A binder for this site on geranylgeranylglyceryl phosphate synthase from Methanospirillum hungatei JF-1 had to satisfy two kinds of chemistry at once. Tryptophan, valine and leucine side chains offered nonpolar surface to cover, but they lay among charged residues and loop backbone, which are costly to strip of water unless given a polar partner.

Target sequence: MHTKWKTWAHVTKLDPDKHLTEDEIAEIATSGTDALILSGTLNITKDNMSQLRDQVKEYGLPLVVEPAGPESVIFHGIDLLYVASVMNTSDARWIVGKHRDWAMNPDIVWEKVIPEAYIVLNPNSAVGRVTGADCGISAEEVAAYASIADHYFKFPIVYIEYSGMYGNPDIVKRAGEAIDHAVLYYGGGIDSAEKAAEMAKYADTIVVGNAVYEKGVKTLLETVQAVQ

Starting 92-residue minibinder: GSLLTPQELEDAKEAVAYMLFSFSAEYLNSGDKDAVIADLAEELLEEIESIAEEAAKANPSVSEQDVYDEVKEMAGEAAQAKLDELDAELAQ

Structure prediction before any mutation:
Amino acid sequence: MHTKWKTWAHVTKLDPDKHLTEDEIAEIATSGTDALILSGTLNITKDNMSQLRDQVKEYGLPLVVEPAGPESVIFHGIDLLYVASVMNTSDARWIVGKHRDWAMNPDIVWEKVIPEAYIVLNPNSAVGRVTGADCGISAEEVAAYASIADHYFKFPIVYIEYSGMYGNPDIVKRAGEAIDHAVLYYGGGIDSAEKAAEMAKYADTIVVGNAVYEKGVKTLLETVQAVQ
Amino acid sequence: GSLLTPQELEDAKEAVAYMLFSFSAEYLNSGDKDAVIADLAEELLEEIESIAEEAAKANPSVSEQDVYDEVKEMAGEAAQAKLDELDAELAQ
Repeated sequence: MHTKWKTWAHVTKLDPDKHLTEDEIAEIATSGTDALILSGTLNITKDNMSQLRDQVKEYGLPLVVEPAGPESVIFHGIDLLYVASVMNTSDARWIVGKHRDWAMNPDIVWEKVIPEAYIVLNPNSAVGRVTGADCGISAEEVAAYASIADHYFKFPIVYIEYSGMYGNPDIVKRAGEAIDHAVLYYGGGIDSAEKAAEMAKYADTIVVGNAVYEKGVKTLLETVQAVQ
Repeated sequence: GSLLTPQELEDAKEAVAYMLFSFSAEYLNSGDKDAVIADLAEELLEEIESIAEEAAKANPSVSEQDVYDEVKEMAGEAAQAKLDELDAELAQ
């Protein structure tokens, strides 16, 4: 797994608090998506995270956990843990302070941890509101944050985060032009083949989440097909 | 029914949950849990005020105070549930 995740074009984000039938899980897992990201905010616990892991584990896809907090972190039976630092905030807690508090826990399996440089651009999202992210920054400023994350901090992932909103492709393009080593992730509002294809022109990896629950597995399949 | 649209309500719930997650490690580590709770309450009340202000701006027919009261009740229930969960973890 060490560097294989760098080649993923399409990943599917699944929420431990949202119900999927066994047939839906099978269709998602055989869709051609490169990995599953287990992530959520409402009612997430180690128990329901572990339950979702167990439901998807038999399909042999790479499994990533992207936790909202330490109580949703699991290491057993998963390949990677993605942990975000928000770049475009003045609140140092969301850059490194919460991570320090987490690191006081001696049970961290550091070889599974992949840090993400989040650039948060949806002011109406939970992450945008709570972190105080400056979501109104220009494309030039986004590119500068991406460049600093890649060249200076050496983050392996730069993640353009729009949450449930479809973002501006020119911003994603500019971010990609500003980085050399980091993998560029895009997440937000991909609910069609056309949107998937558009963002895949500029991002290395697109993340599809809400569309699975809002529009169904057929839509997910269409987004996978669009980027092959 | 809620005074918020379905999307606004979902967003408010997610913001509250995200904030509660942000205090989990500090709460678990702290020798002074009441101080962490007081800090959390202060930050929650600020976020609740922001949510109510934005909802009233987006829909002038709703009362900012009524939205505030609704979101505060929801946030209080969520916070209590989270604290109960963390306390149970400490007891193990």

Each candidate was made from the working design, the best variant up to that point, and compared with it. All structures, and every judgement of whether a substitution raised, lowered or preserved binding, were computed rather than measured.

## Candidate 1

Swapping in S22E, F23Y and S50W gave a far weaker predicted binder. Ser22, on binder helix 1, had rested against target Trp94 and Lys98, whereas loop residue Phe23 and helix 3 residue Ser50 had only grazed the target. The candidate could not be placed reliably, so crowding by the longer glutamate was just one possible cause.

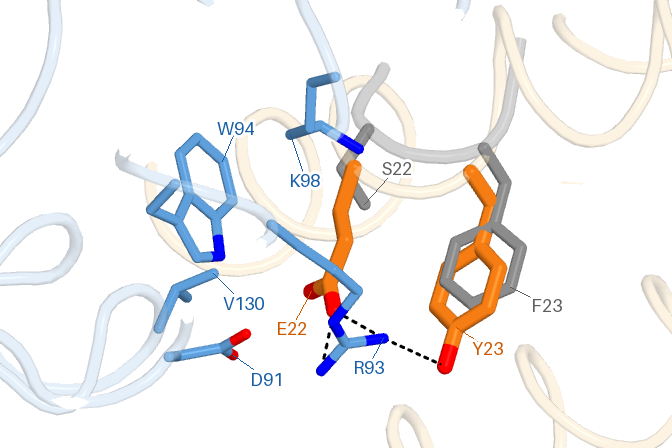
S22E and F23Y are shown near target Arg93, Trp94 and Lys98, with old side chains gray, new ones orange and target residues blue. Dashes in these pictures mark polar contacts in a single prediction; the text follows the consensus of the predictions, so the two can differ.

## Candidate 2

With E14M and S22Y, the binder was likely far poorer than the working design. On helix 1, Glu14 had contacted target Leu42, but no dependable complex emerged to show what replaced that contact. A second failure involving a larger residue at binder position 22 suggested limited room beside target Trp94 and Lys98.

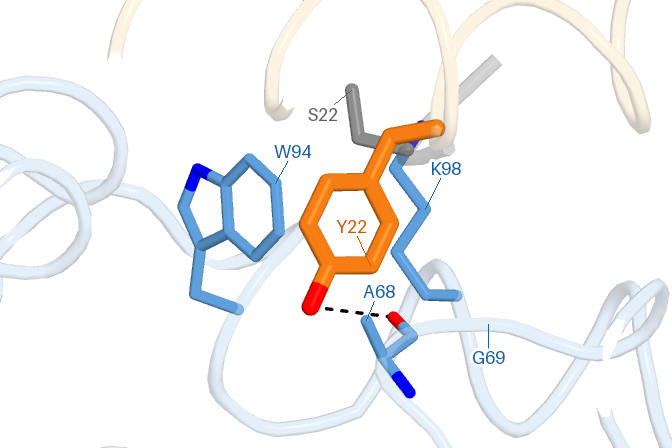
S22Y is shown with target Ala68, Gly69, Trp94 and Lys98.

## Candidate 3

D11Y, S22Y and E89D on the binder sent predicted binding sharply down, again without a credible docked structure. Binder Asp11 on helix 1 had made no lasting contact, and Glu89 on helix 4 only marginal ones. Suspicion therefore fell on S22Y, although it was never tested alone.

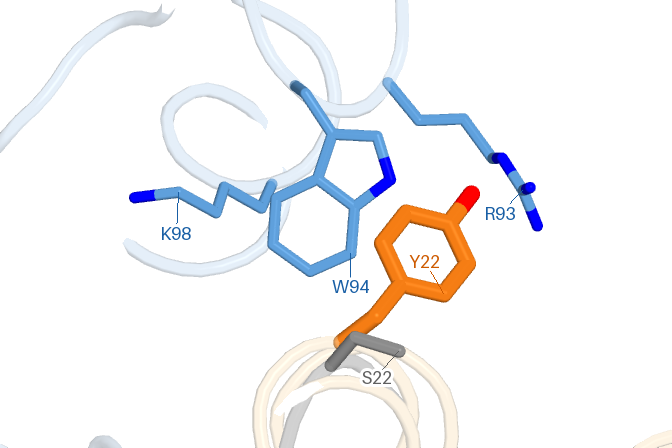
S22Y is shown beside target Arg93, Trp94 and Lys98.

## Candidate 4

Modelled engagement of the target by the E10Y variant persisted essentially unchanged. On helix 1, tyrosine lay against target Leu42, which glutamate had scarcely reached, while binder Glu14 moved from Leu42 to target Thr41 and Ala126. An aromatic ring suits a leucine neighbour, but the rearrangement brought no net advantage and was not kept.

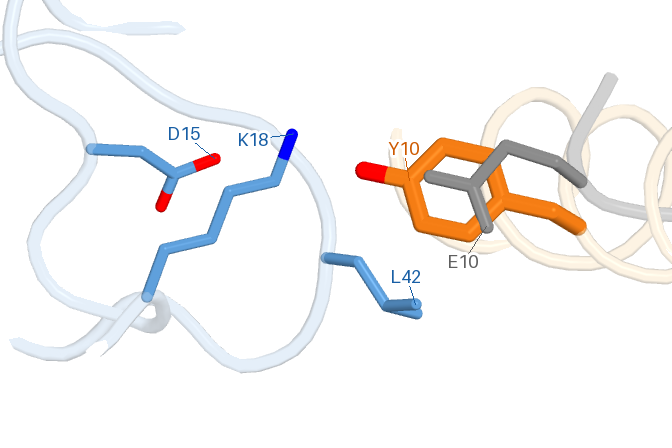
E10Y is shown with target Asp15, Lys18 and Leu42.

## Candidate 5

Introducing E10S and M19L left the candidate predicted to bind much like the working design. Binder Ser10 made no persistent contact, and Leu19 on helix 1 covered target Val130 as methionine had, consistent with an exchange between similarly sized nonpolar residues.

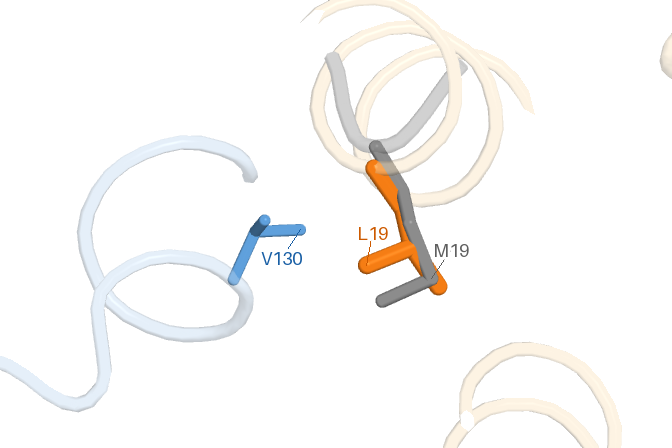
M19L is shown against target Val130.

## Candidate 6

A binder carrying A15L and Y18I was likely on par with the working design. On helix 1, Leu15 reached target Arg129 and Val130 more fully than alanine had. Binder Ile18 retained target Ala126, Val127 and Val130 but exchanged Trp94 for Thr41, and binder Glu47 lost its salt bridge to target Arg129. Gains and losses may have cancelled, and the starting sequence remained the working design.

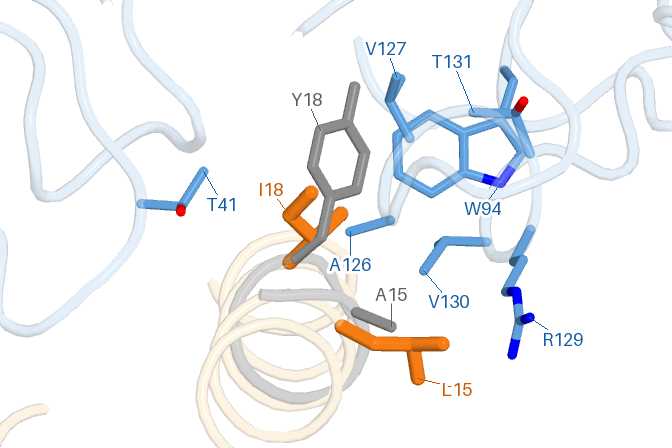
Y18I and A15L are shown among target Thr41, Trp94, Ala126, Val127, Arg129 and Val130.

## Candidate 7

E10Y, F21N and E54D on the binder brought predicted binding far above that of the working design. Phe21, on helix 1, had lain across target loop residues Thr41, Ile44, Ala68, Gly69 and Glu71. The smaller asparagine kept the Ala68 contact and hydrogen-bonded to the Thr41 backbone. Binder Tyr10 met target Leu42, and Asp54 on helix 3 preserved the salt bridge to target Arg129.

Because E10Y alone had been neutral and E54D was conservative, F21N was the most plausible contributor, perhaps by giving loop backbone a polar partner. Its effect was not isolated, and all three substitutions were carried forward.

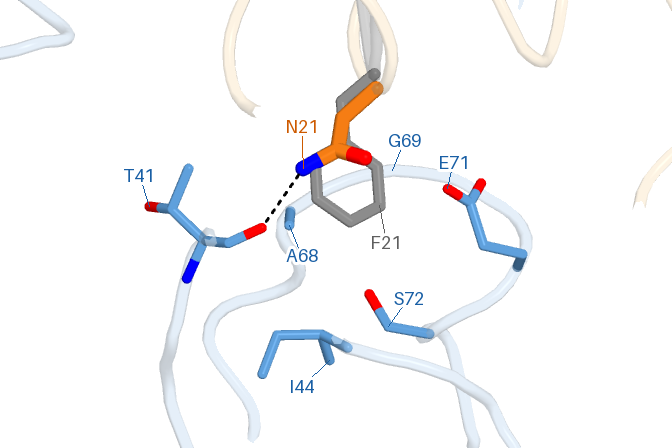
F21N is shown with target Thr41, Ile44, Ala68, Gly69 and Glu71.

## Candidate 8

Computed engagement by the variant with Y18F and A25L waned. Binder Phe18 touched the same residues as tyrosine. On helix 2, Ala25 had contacted target Asp101, and leucine extended to Pro70 and Trp102 as well, but binder Asn21, Ser22 and Ser24 each lost a packing contact. The added bulk may have displaced these neighbours.

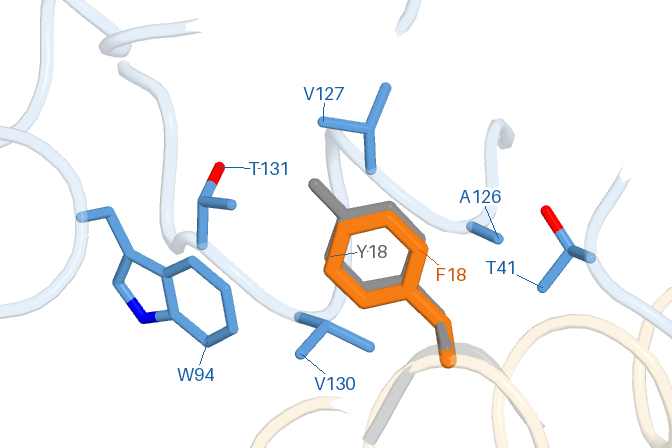
Y18F is shown among target Thr41, Trp94, Ala126, Val127, Val130 and Thr131.

## Candidate 9

Swapping in Y18F and E47V produced a stronger predicted binder. Phe18 again preserved the tyrosine's contacts. On helix 3, Val47 settled against target Arg129 and Val130, which glutamate had only brushed, plausibly matching the valine and the hydrocarbon stem of the arginine. Binder Asp39 also gained a salt bridge to target Arg93, and binder Ser50 a backbone hydrogen bond to Arg129. Both substitutions were retained, with their separate contributions unresolved.

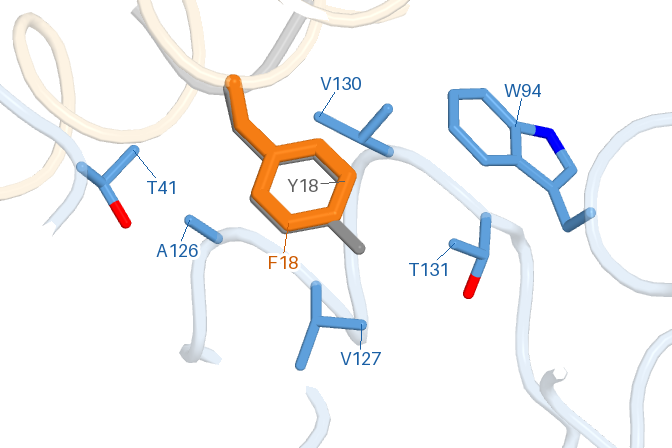
Y18F is shown with target Trp94, Val127, Val130 and neighbouring residues.

## Candidate 10

With F18Y, M19L and S22A, the binder was expected to match the working design. Tyr18 kept most of the ring's contacts, and Leu19, like methionine, met target Trp94 and Val130. Binder Ala22 still fitted against target Trp94 and Lys98 but gave up serine's hydrogen bonding, suggesting that small size mattered more there than polarity. None was adopted.

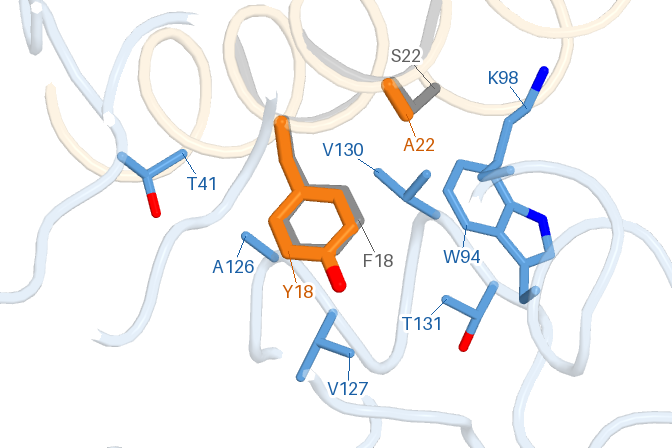
F18Y and S22A are shown near target Trp94, Lys98, Val127 and Val130.

## Candidate 11

E43M on the binder edged predicted binding slightly up. Glu43, on helix 3, had formed a salt bridge with target Arg93. Methionine surrendered that pairing but stayed against Arg93 and extended to Trp94 and Lys98. Flexible nonpolar packing on the indole and the stems of the basic residues apparently just outweighed the loss, and Met43 entered the working design.

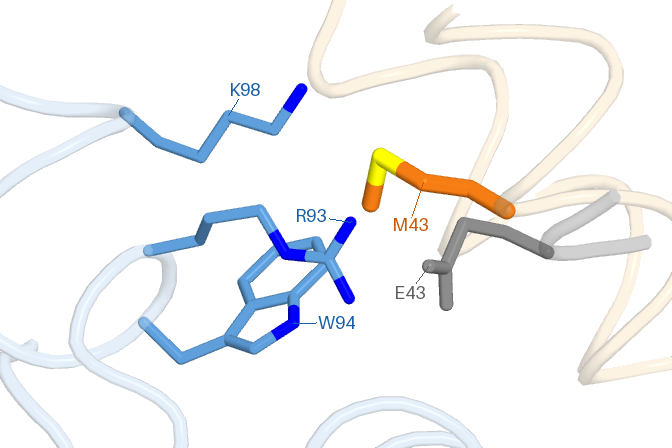
E43M is shown against target Arg93, Trp94 and Lys98.

## Candidate 12

Modelled engagement by the variant with E14Y, M19W and Y27R fell steeply, and no trustworthy arrangement of the complex remained. Binder Glu14 had contacted target Thr41 and Ala126, Met19 had met target Val130, and Tyr27 on helix 2 had rested on target Asp101 and Met104. Overfilling along helix 1 or removing the helix 2 ring could each have been responsible.

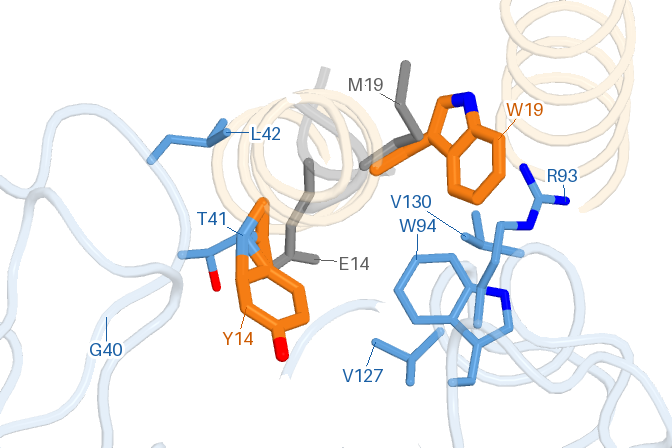
E14Y and M19W are shown with target Thr41, Leu42, Trp94 and Val130.

## Candidate 13

Introducing G1Q, D34E and E85R left predicted binding about where it had been. Binder positions 1, at the amino terminus, and 34, on helix 3, had no stable target contact before or after. On helix 4, arginine lost only a glancing approach to target Glu71. Such peripheral positions probably had little influence.

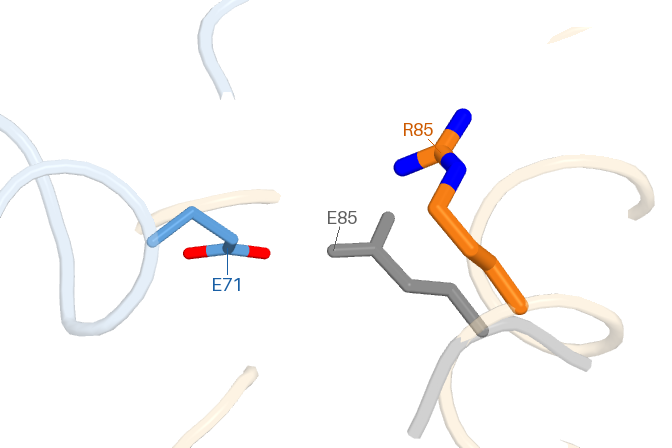
E85R is shown with target Glu71.

## Candidate 14

A15W and M19V probably made a poorer binder, although the prediction was uncertain. Trp15 added target Arg129 to alanine's contact with Ala126, and Val19 stayed on target Val130. However, binder Ser50 lost its packing and backbone hydrogen bond with Arg129, and binder Glu46 its salt bridge to target Arg93. The indole may have competed with helix 3 for Arg129.

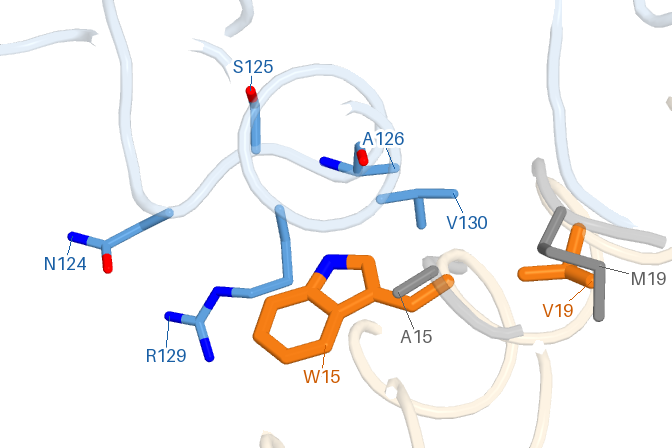
A15W and M19V are shown near target Ala126, Arg129 and Val130.

## Candidate 15

S50Y on the binder left computed binding flat. Tyrosine lay against target Arg129 without serine's hydrogen bonds, and binder Ile51 lost contact with that residue. Aromatic rings pack well on arginine, which may have compensated.

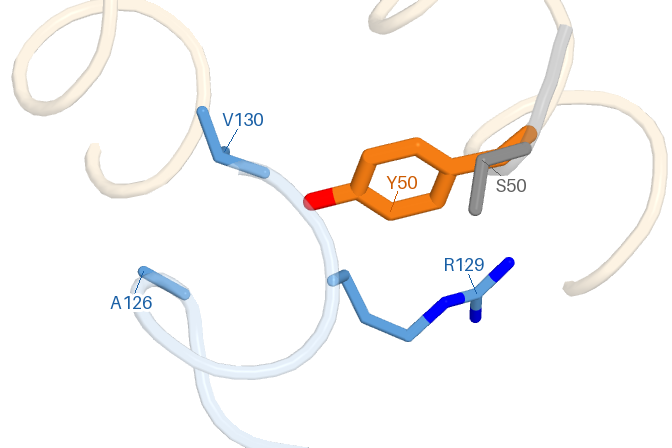
S50Y is shown beside target Ala126, Arg129 and Val130.

## Candidate 16

Predicted engagement by the N21Q variant held steady. Glutamine lost asparagine's contact with target Ala68 but kept the hydrogen bond to the Thr41 backbone, supporting the inference that the amide was the useful feature.

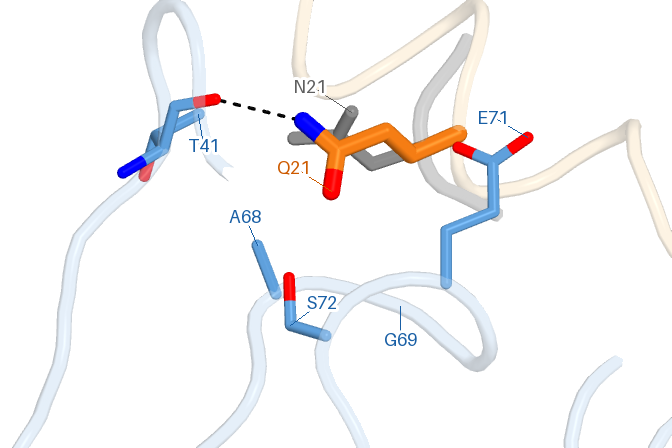
N21Q is shown with target Thr41, Ala68, Gly69 and Glu71.

## Candidate 17

Swapping in Y10W gave a candidate expected to bind about as well as the working design. Tryptophan covered target Leu42 as tyrosine had, and the larger ring found no additional partner.

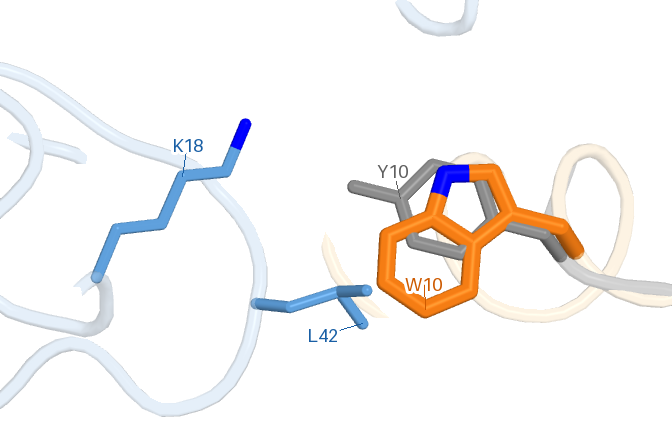
Y10W is shown near target Lys18 and Leu42.

## The resulting design

The best design was candidate 11, which carried E10Y, Y18F, F21N, E43M, E47V and E54D. It had a confidently modelled interface and was predicted to bind far better than the starting design.

Final sequence: GSLLTPQELYDAKEAVAFMLNSFSAEYLNSGDKDAVIADLAEMLLEVIESIAEDAAKANPSVSEQDVYDEVKEMAGEAAQAKLDELDAELAQ

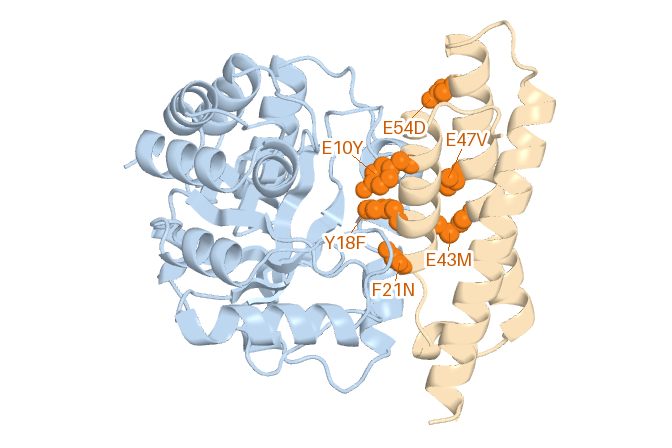
The final complex is shown with the target pale blue, the binder pale orange and side chains that differed from the start as orange spheres.

The predictions favored an interface carried by binder helices 1 and 3. On helix 1, this meant a sizeable hydrophobic residue at position 18 against target Ala126, Val127 and Val130, methionine or leucine at 19, and a small serine or alanine at 22 beside target Trp94 and Lys98. An amide at binder position 21, directed at the target Thr41 backbone, accompanied the largest gain. Either tyrosine or tryptophan suited position 10, although tyrosine alone added nothing evident.

On helix 3, the predictions slightly favored methionine at 43 and, less certainly, valine at 47, whose contacts did not persist in the final model. Acidic residues at binder positions 39, 46 and 54 paired with target Arg93 or Arg129. The clearest thing to avoid was glutamate or tyrosine at position 22. Leucine at 25, the combination of E14Y, M19W and Y27R, and probably A15W with M19V were also disfavored, though each substitution was judged only alongside others. Overall, the predictions favored matching size and polarity to each patch of the target over simply adding bulk.